How can a binder cover greasy aromatic rings while also satisfying the charged and polar groups around them? That is the problem posed by this site on a cyclophilin-like domain-containing protein from Coriobacteriia. Its strands mix aromatic and acidic side chains, and its loops add serines, glycines, tyrosines and an arginine.

The target sequence, which may be one domain of the protein: MASQVVLTVGGRAFSATLEDNAATRALTAMLPMTVTMSELNGNEKYCYLESSLPARAERVGSIQAGDIMLFGSDCLVVFYQSFSTGYSYTRLGHIDDAAGLADAVGSGDVEASWQLA

The starting binder, a nanobody: QLQLQESGPGLVKPSETLSLTCTVSGGSISNRNYIWSWIRQPPGKGLEWIGHITGSRDTDYNPSLENRVTISVDTSKNQFSLKLSSVTAADTAVYYCARGQRGGAYSLDFDYRGQGTLVTVSS

Computed backbone of the complex, before any changes:
């Protein structure tokens, strides 16, 4: 059964549904956590986790705003724009309703609280 | 200022392994914010991404080459390397090492690139 998490950024809470895989099980074992997520490319916020997760990276082809991905084995990524990509990611989950996400995360680094629902 | 320099043999025999090294100066290869890539340009063709390695040593390879490619790092020498096994004439190209930002939209989007080195596969 897929887990639900709440991402709080910019004073707003976003519910997200995680995939049920080895990486998400390891990620949820680290919650709750509050981390600074850094800006990259005007389309993602990312942070390095304290430990590597069991990644199963694949070519995803396209990204949708609200997608939650693992880059490599230790980089947690939240995308807030939609675009095509040639990079491989492990799919972690998706924010259920990404409306307002881009405004909430802003243009720079942002503090993000991750917790189980 | 960051500089990247490719080195290795310019001539490789068919069925052997192409081996190149990229020496990085003016920055650390262990910096987790960057990815370190190998790309190539066969004669008369566009750039082809071979693969990359991260500061955390995660690798990702072009699916068309993945069975023959190994990318590795040597942090003590601030270098990363390419091995491409079982080469044929189709592997003749100018090879470049490059640095990019992690998570970019396109695998050929680099902020620094080496001068390139021609590797010819010939008997």
């Amino acid at each position: 059964m897929a887990s639900q998490v709440v991402l709080t950024v910019g004073g707003r809470a976003f519910s997200a549904t995680l995939e049920d895989n080895a990486a998400t099980r390891a990620l949820t074992a680290m919650l709750p956590m509050t981390v600074t997520m850094s800006e990259l490319n005007g389309n993602e916020k990312y942070c390095y986790l304290e430990s590597s997760l069991p990644a199963r990276a694949e070519r995803v082809g396209s990204i949708q705003a609200g997608d939650i991905m693992l880059f490599g084995s230790d980089c947690l990524v939240v995308f807030y724009q939609s675009f095509s990509t040639g990079y491989s990611y492990t799919r972690l989950g998706h924010i259920d309703d990404a409306a307002g996400l881009a405004d909430a995360v802003g243009s720079g680094d942002v503090e993000a609280s991750w917790q189980l629902a | 200022q960051l500089q990247l320099q490719e080195s290795g043999p310019g001539l490789v025999k068919p069925s052997e392994t192409l081996s190149l090294t990229c020496t990085v100066s003016g920055g650390s290869i262990s910096n987790r914010n960057y990815i370190w890539s190998w790309i190539r340009q066969p004669p008369g063709k566009g750039l082809e991404w071979i693969g990359h390695i991260t500061g955390s040593r995660d690798t990702d390879y072009n699916p068309s080459l993945e069975n023959r490619v190994t990318i590795s790092v040597d942090t003590s020498k601030n270098q990363f390397s390419l091995k491409l096994s079982s080469v044929t004439a189709a592997d003749t190209a100018v090879y470049y090492c490059a640095r990019g930002q992690r998570g970019g939209a396109y695998s050929l989007d680099f902020d620094y690139r080496g001068q390139g080195t021609l590797v010819t596969v010939s008997s």

Every structure here, and every gain, loss or tie, is estimated by computation rather than measured. Numbering runs sequentially along each chain, without an antibody scheme. Each step tests a binder mutation against the incumbent, the best design so far.

## Step 1: position 102

What does Arg102→His do in the binder's CDR3 loop?

Prediction: The modelled interaction gets stronger, and His102 is carried forward. Arginine forms a salt bridge with target Glu44 and rests against Tyr46, Phe71 and Cys75. Histidine keeps that packing, meets Glu44 with a hydrogen bond instead, and also reaches target Leu40. A compact polar ring seems to suit this largely hydrophobic patch.

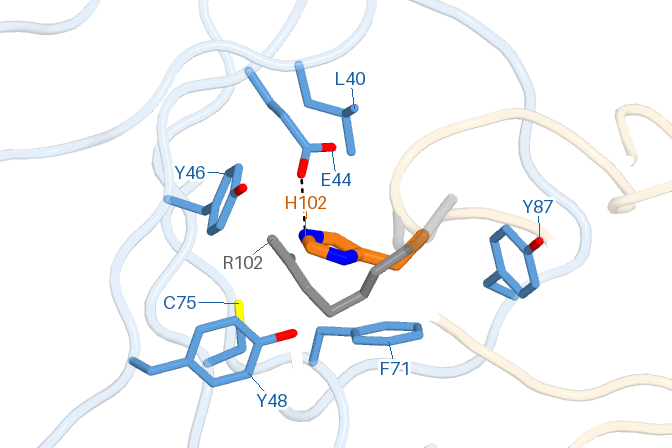
Arg102→His, with the old side chain gray, the new one orange, and target residues including Leu40, Glu44, Tyr46 and Phe71 blue. Each close-up shows one of several predicted models, with close polar atoms joined by dashes; the description keeps to bonds found in a majority of the models.

## Step 2: position 60

How does Asp60→Asn, an acid-to-amide change in CDR2, fare?

Prediction: It brings a large predicted loss. The aspartate pairs with target Arg59 in a salt bridge and hydrogen-bonds to both the backbone and side chain of target Ser88. The variant cannot be placed reliably, so its contacts are unknown. Since asparagine is similar in size, the missing charge or altered hydrogen bonding is the likely cause.

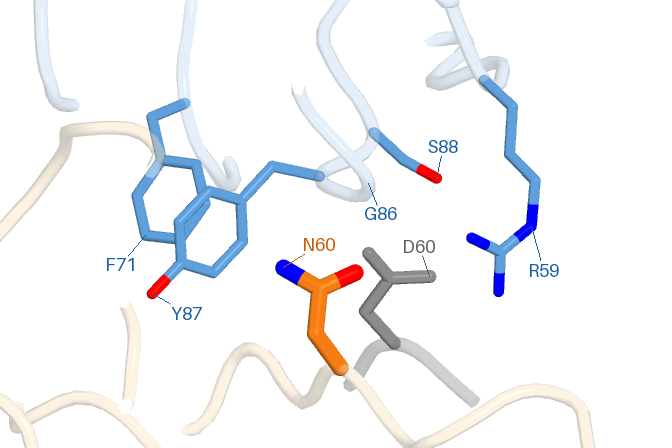
Asp60→Asn near target Arg59, Tyr87 and Ser88.

## Step 3: position 58

What follows from Asp58→Thr in CDR2?

Prediction: The variant scores far below the incumbent. Asp58 lies against target Gly72 and Ser73, hydrogen-bonding to the serine's backbone and side chain. It also sits near the like-charged target Asp74, so a neutral residue might seem helpful. Yet threonine yields no dependable binding arrangement, suggesting that those bonds outweigh any repulsion.

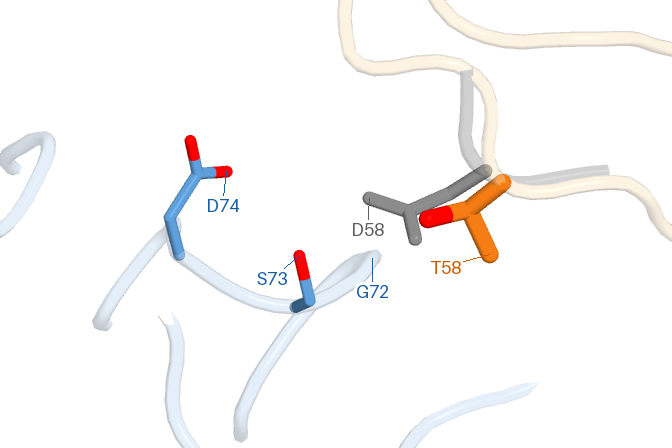
Asp58→Thr beside target Gly72, Ser73 and Asp74.

## Step 4: position 32

What happens when Arg32→Phe puts a ring in CDR1?

Prediction: The modelled interaction gets much weaker. Arg32 leans on target Tyr48, hydrogen-bonds to it through its own backbone, and forms a salt bridge with target Asp74. Phenylalanine could in principle pack against a tyrosine, but it cannot pair with an acid, and the binder's placement becomes uncertain.

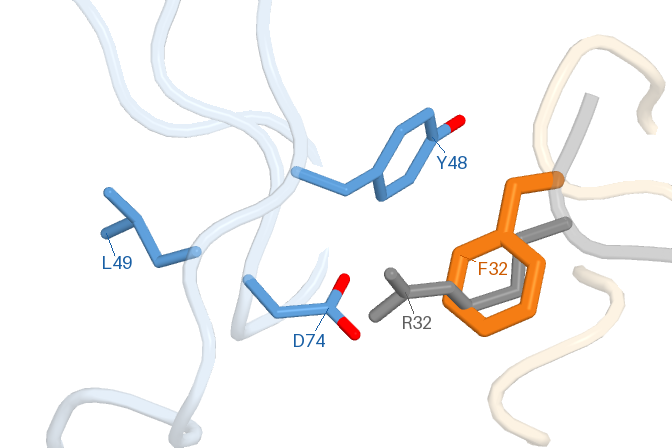
Arg32→Phe with target Tyr48, Leu49 and Asp74.

## Step 5: position 58

How does the design respond to Asp58→Pro in CDR2?

Prediction: It becomes a far poorer predicted binder, with no trustworthy bound structure. Proline's side chain cannot replace the aspartate's hydrogen bonds to target Ser73, and its constrained backbone may also reshape the loop.

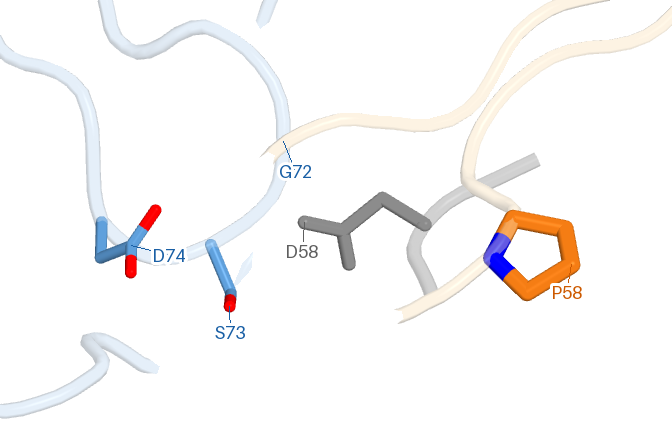
Asp58→Pro next to target Gly72, Ser73 and Asp74.

## Step 6: position 61

Where does Tyr61→Asp, in CDR2, rank?

Prediction: It scores below the incumbent. Both residues hydrogen-bond to target Arg59 through their backbone, and the new acid gains no salt bridge. The contacts do not explain this loss.

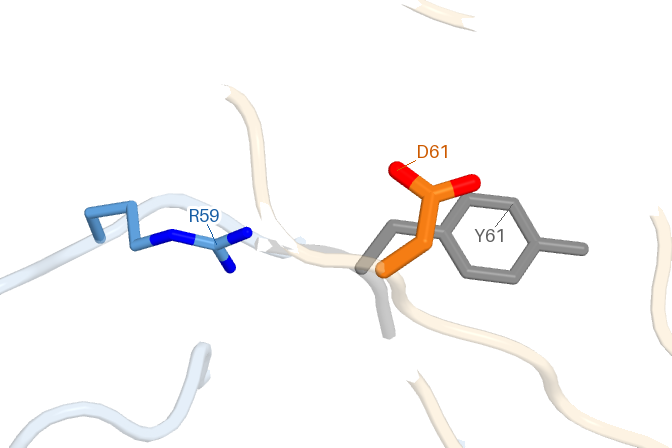
Tyr61→Asp and target Arg59.

## Step 7: position 32

What is the effect of Arg32→Tyr in CDR1?

Prediction: The predicted loss is large, and no convincing complex emerges. Tyrosine's hydroxyl can make hydrogen bonds, but it supplies no positive charge for target Asp74. As with phenylalanine, a rigid ring may also fit badly where the flexible arginine lies along target Tyr48.

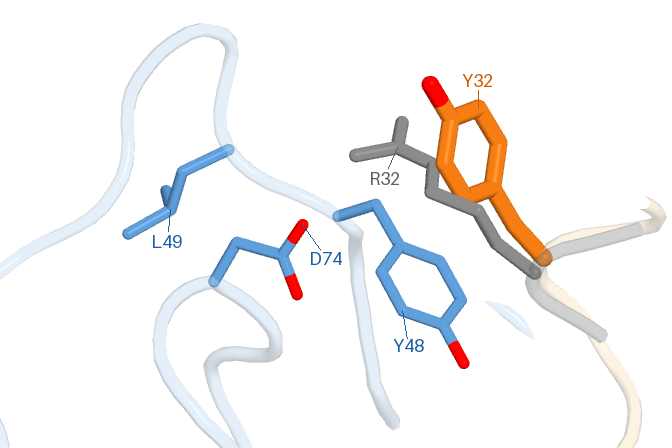
Arg32→Tyr near target Tyr48, Leu49 and Asp74.

## Step 8: position 60

How does Asp60→Tyr in CDR2 compare with the incumbent?

Prediction: It is far inferior by the score, and its position on the target is unresolved. Like asparagine, tyrosine removes the carboxylate that engages target Arg59 and Ser88. Its bulk may be a further burden, though the small amide also fares badly.

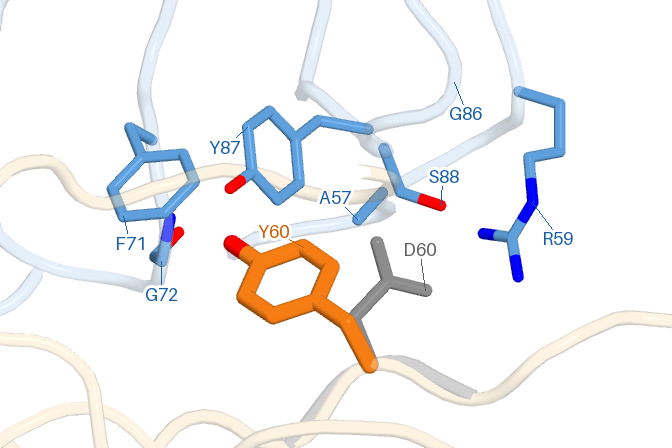
Asp60→Tyr, laid onto the incumbent's pose, with target residues including Arg59, Phe71 and Ser88.

## Step 9: position 33

What comes of trimming a CDR1 side chain with Asn33→Ala?

Prediction: The score is essentially unchanged, and the incumbent keeps Asn33. In that design the asparagine only grazes target Tyr46 and Tyr48, while alanine just brushes Tyr48. There appears to be little contact to lose.

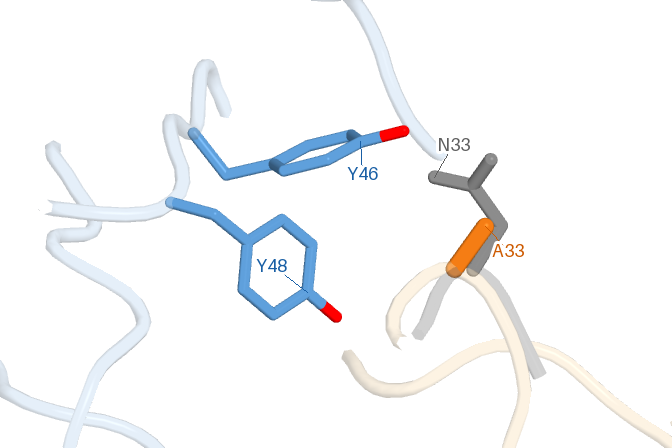
Asn33→Ala beside target Tyr46 and Tyr48.

## Step 10: position 58

What does the small hydroxyl side chain of Asp58→Ser do in CDR2?

Prediction: Modelled binding weakens sharply, leaving no reliable picture of the complex. Serine can hydrogen-bond, but it is shorter than aspartate and probably cannot reproduce the carboxylate's hold on target Ser73. Polarity alone seems insufficient.

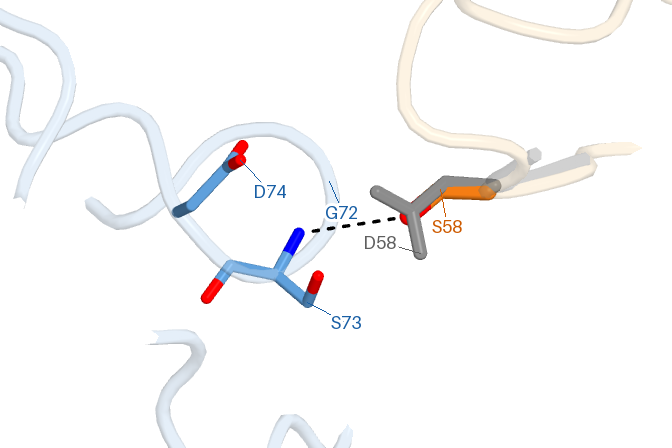
Asp58→Ser with target Gly72, Ser73 and Asp74.

## Step 11: position 32

How does Arg32→Asn, a neutral amide in CDR1, perform?

Prediction: It gives a poorer predicted binder, though the drop is smaller than with either aromatic residue. Asparagine preserves the packing and backbone hydrogen bond with target Tyr48 but loses the salt bridge to target Asp74. This points to a contribution from the charge pair itself, and Arg32 stays.

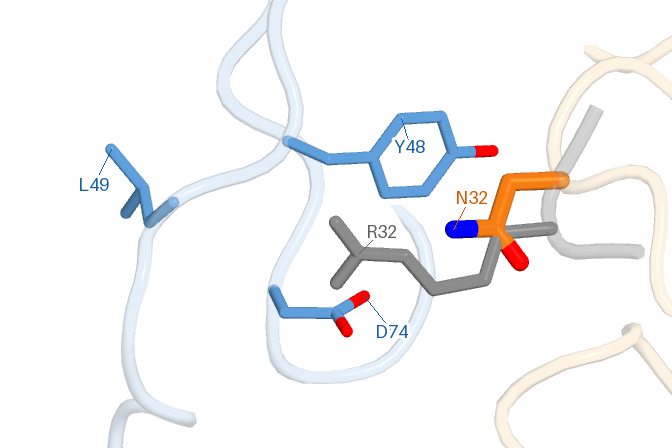
Arg32→Asn alongside target Tyr48, Leu49 and Asp74.

## Step 12: position 102

What results from His102→Val in CDR3?

Prediction: The design falls far below the incumbent in score, and its binding mode is uncertain. Histidine touches target Leu40, Tyr46, Phe71 and Cys75 while hydrogen-bonding to Glu44. Valine is hydrophobic, but it probably lacks the reach, and it has no polar group for that acid, which both histidine and arginine provide.

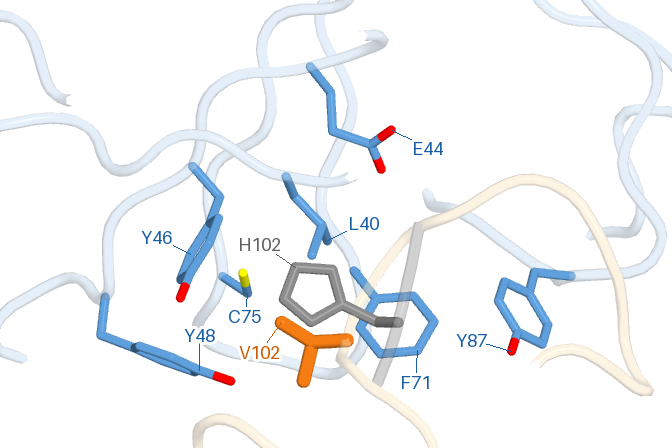
His102→Val among target residues including Leu40, Glu44, Tyr46 and Phe71.

## Step 13: position 107

What changes with Ser107→Val in CDR3?

Prediction: This is a predicted gain, and the variant becomes the incumbent. Serine contacts target Tyr87, whereas valine covers both Gly86 and Tyr87, plausibly offering a better nonpolar surface.

Hydrogen bonds shift elsewhere too. Binder Asn33 gains one to target Tyr46, the backbone of binder Gln101 gains one to target Tyr87, and binder Ala105 links backbone to backbone with target Gly86. Binder Asp60 loses its bond to the backbone of target Ser88. Some of the benefit may come from this wider settling.

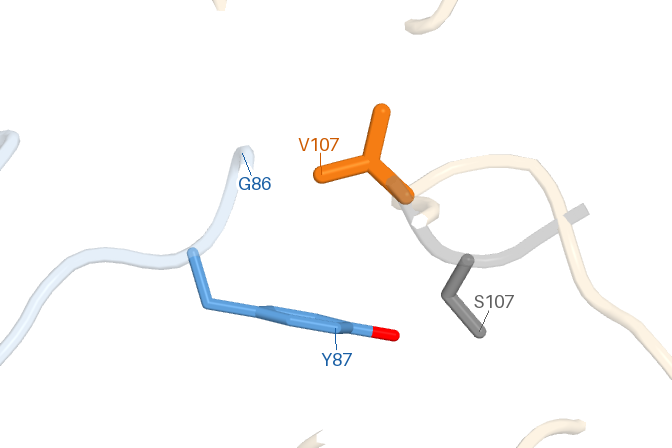
Ser107→Val by target Gly86 and Tyr87.

## Step 14: position 105

What does adding a hydroxyl through Ala105→Ser do in CDR3?

Prediction: The two designs score about level, so Ala105 remains. Either residue makes the same main-chain hydrogen bond with target Gly86. That bond involves no side-chain atoms, which may explain the tie.

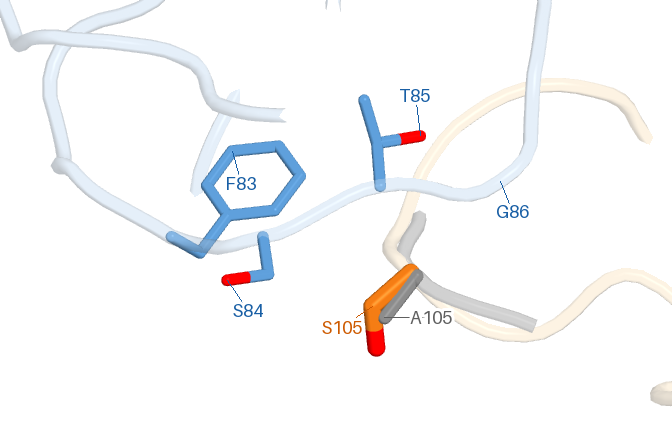
Ala105→Ser near target Phe83, Ser84, Thr85 and Gly86.

## Step 15: position 58

How does the hydrophobic swap Asp58→Leu fare in CDR2?

Prediction: The computed interaction gets far weaker, and the binder has no credible placement. Leucine branches much as aspartate does, but its side chain cannot hydrogen-bond to target Ser73. Together with threonine, proline and serine, it suggests that the carboxylate is what matters.

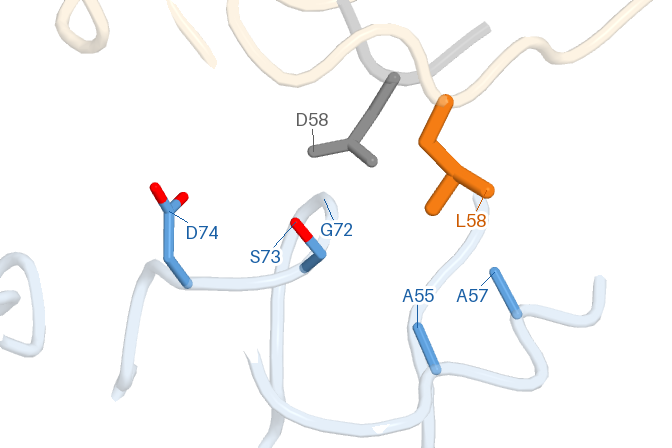
Asp58→Leu with target residues including Gly72, Ser73 and Asp74.

## Step 16: position 106

What is the outcome of Tyr106→Thr in CDR3?

Prediction: The variant is superior by the score and takes over as incumbent. Both residues hydrogen-bond to target Tyr87 through their backbone, so the contacts leave the gain unexplained. A smaller, branched side chain might favor the loop's bound shape, but that is conjecture.

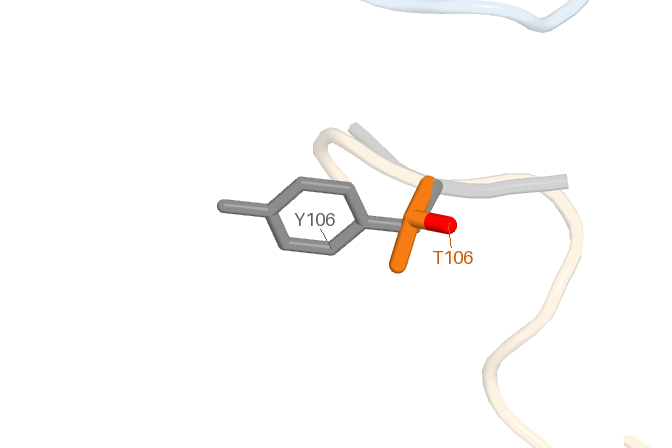
Tyr106→Thr, with no target residue close enough to be drawn.

## What the predictions favor

The best design overall carries Arg102→His/Tyr106→Thr/Ser107→Val. It scores far above the start, and its interface is modelled with confidence.

Its sequence: QLQLQESGPGLVKPSETLSLTCTVSGGSISNRNYIWSWIRQPPGKGLEWIGHITGSRDTDYNPSLENRVTISVDTSKNQFSLKLSSVTAADTAVYYCARGQHGGATVLDFDYRGQGTLVTVSS

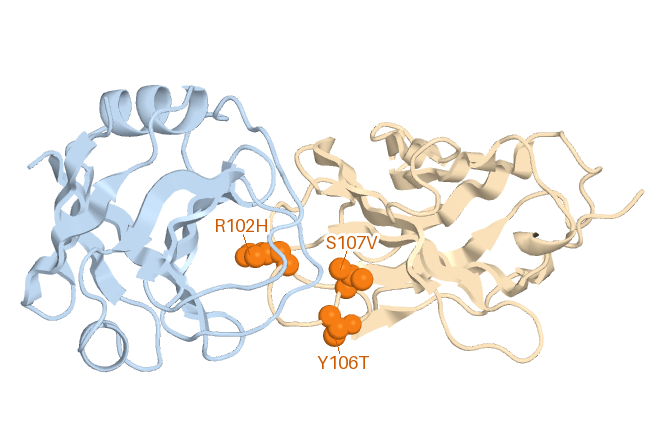
The whole final complex, with the target pale blue, the binder pale orange, and the side chains that differ from the start as orange spheres.

In CDR1 and CDR2, the predictions favor keeping specific charged residues: Arg32 for target Tyr48 and Asp74, Asp58 for target Ser73, and Asp60 for target Ser88. Asp60's earlier salt bridge to target Arg59 is absent from the final model, so that pairing is less certain. Binder Ile35 and His52 cover target Phe71 and Tyr87, though neither position is varied here.

In CDR3, they favor histidine at 102, combining hydrophobic packing with a hydrogen bond to target Glu44, and a small nonpolar valine at 107 against target Gly86 and Tyr87. Binder residues 104 to 106 hold that same target loop through backbone hydrogen bonds, with threonine preferred over tyrosine at 106. Alanine at 33 and serine at 105 make little difference where tested.

The binder changes to avoid, by these predictions, are neutral replacements for Asp58 or Asp60, replacing Arg32 (especially with an aromatic ring), aspartate at 61 and valine at 102.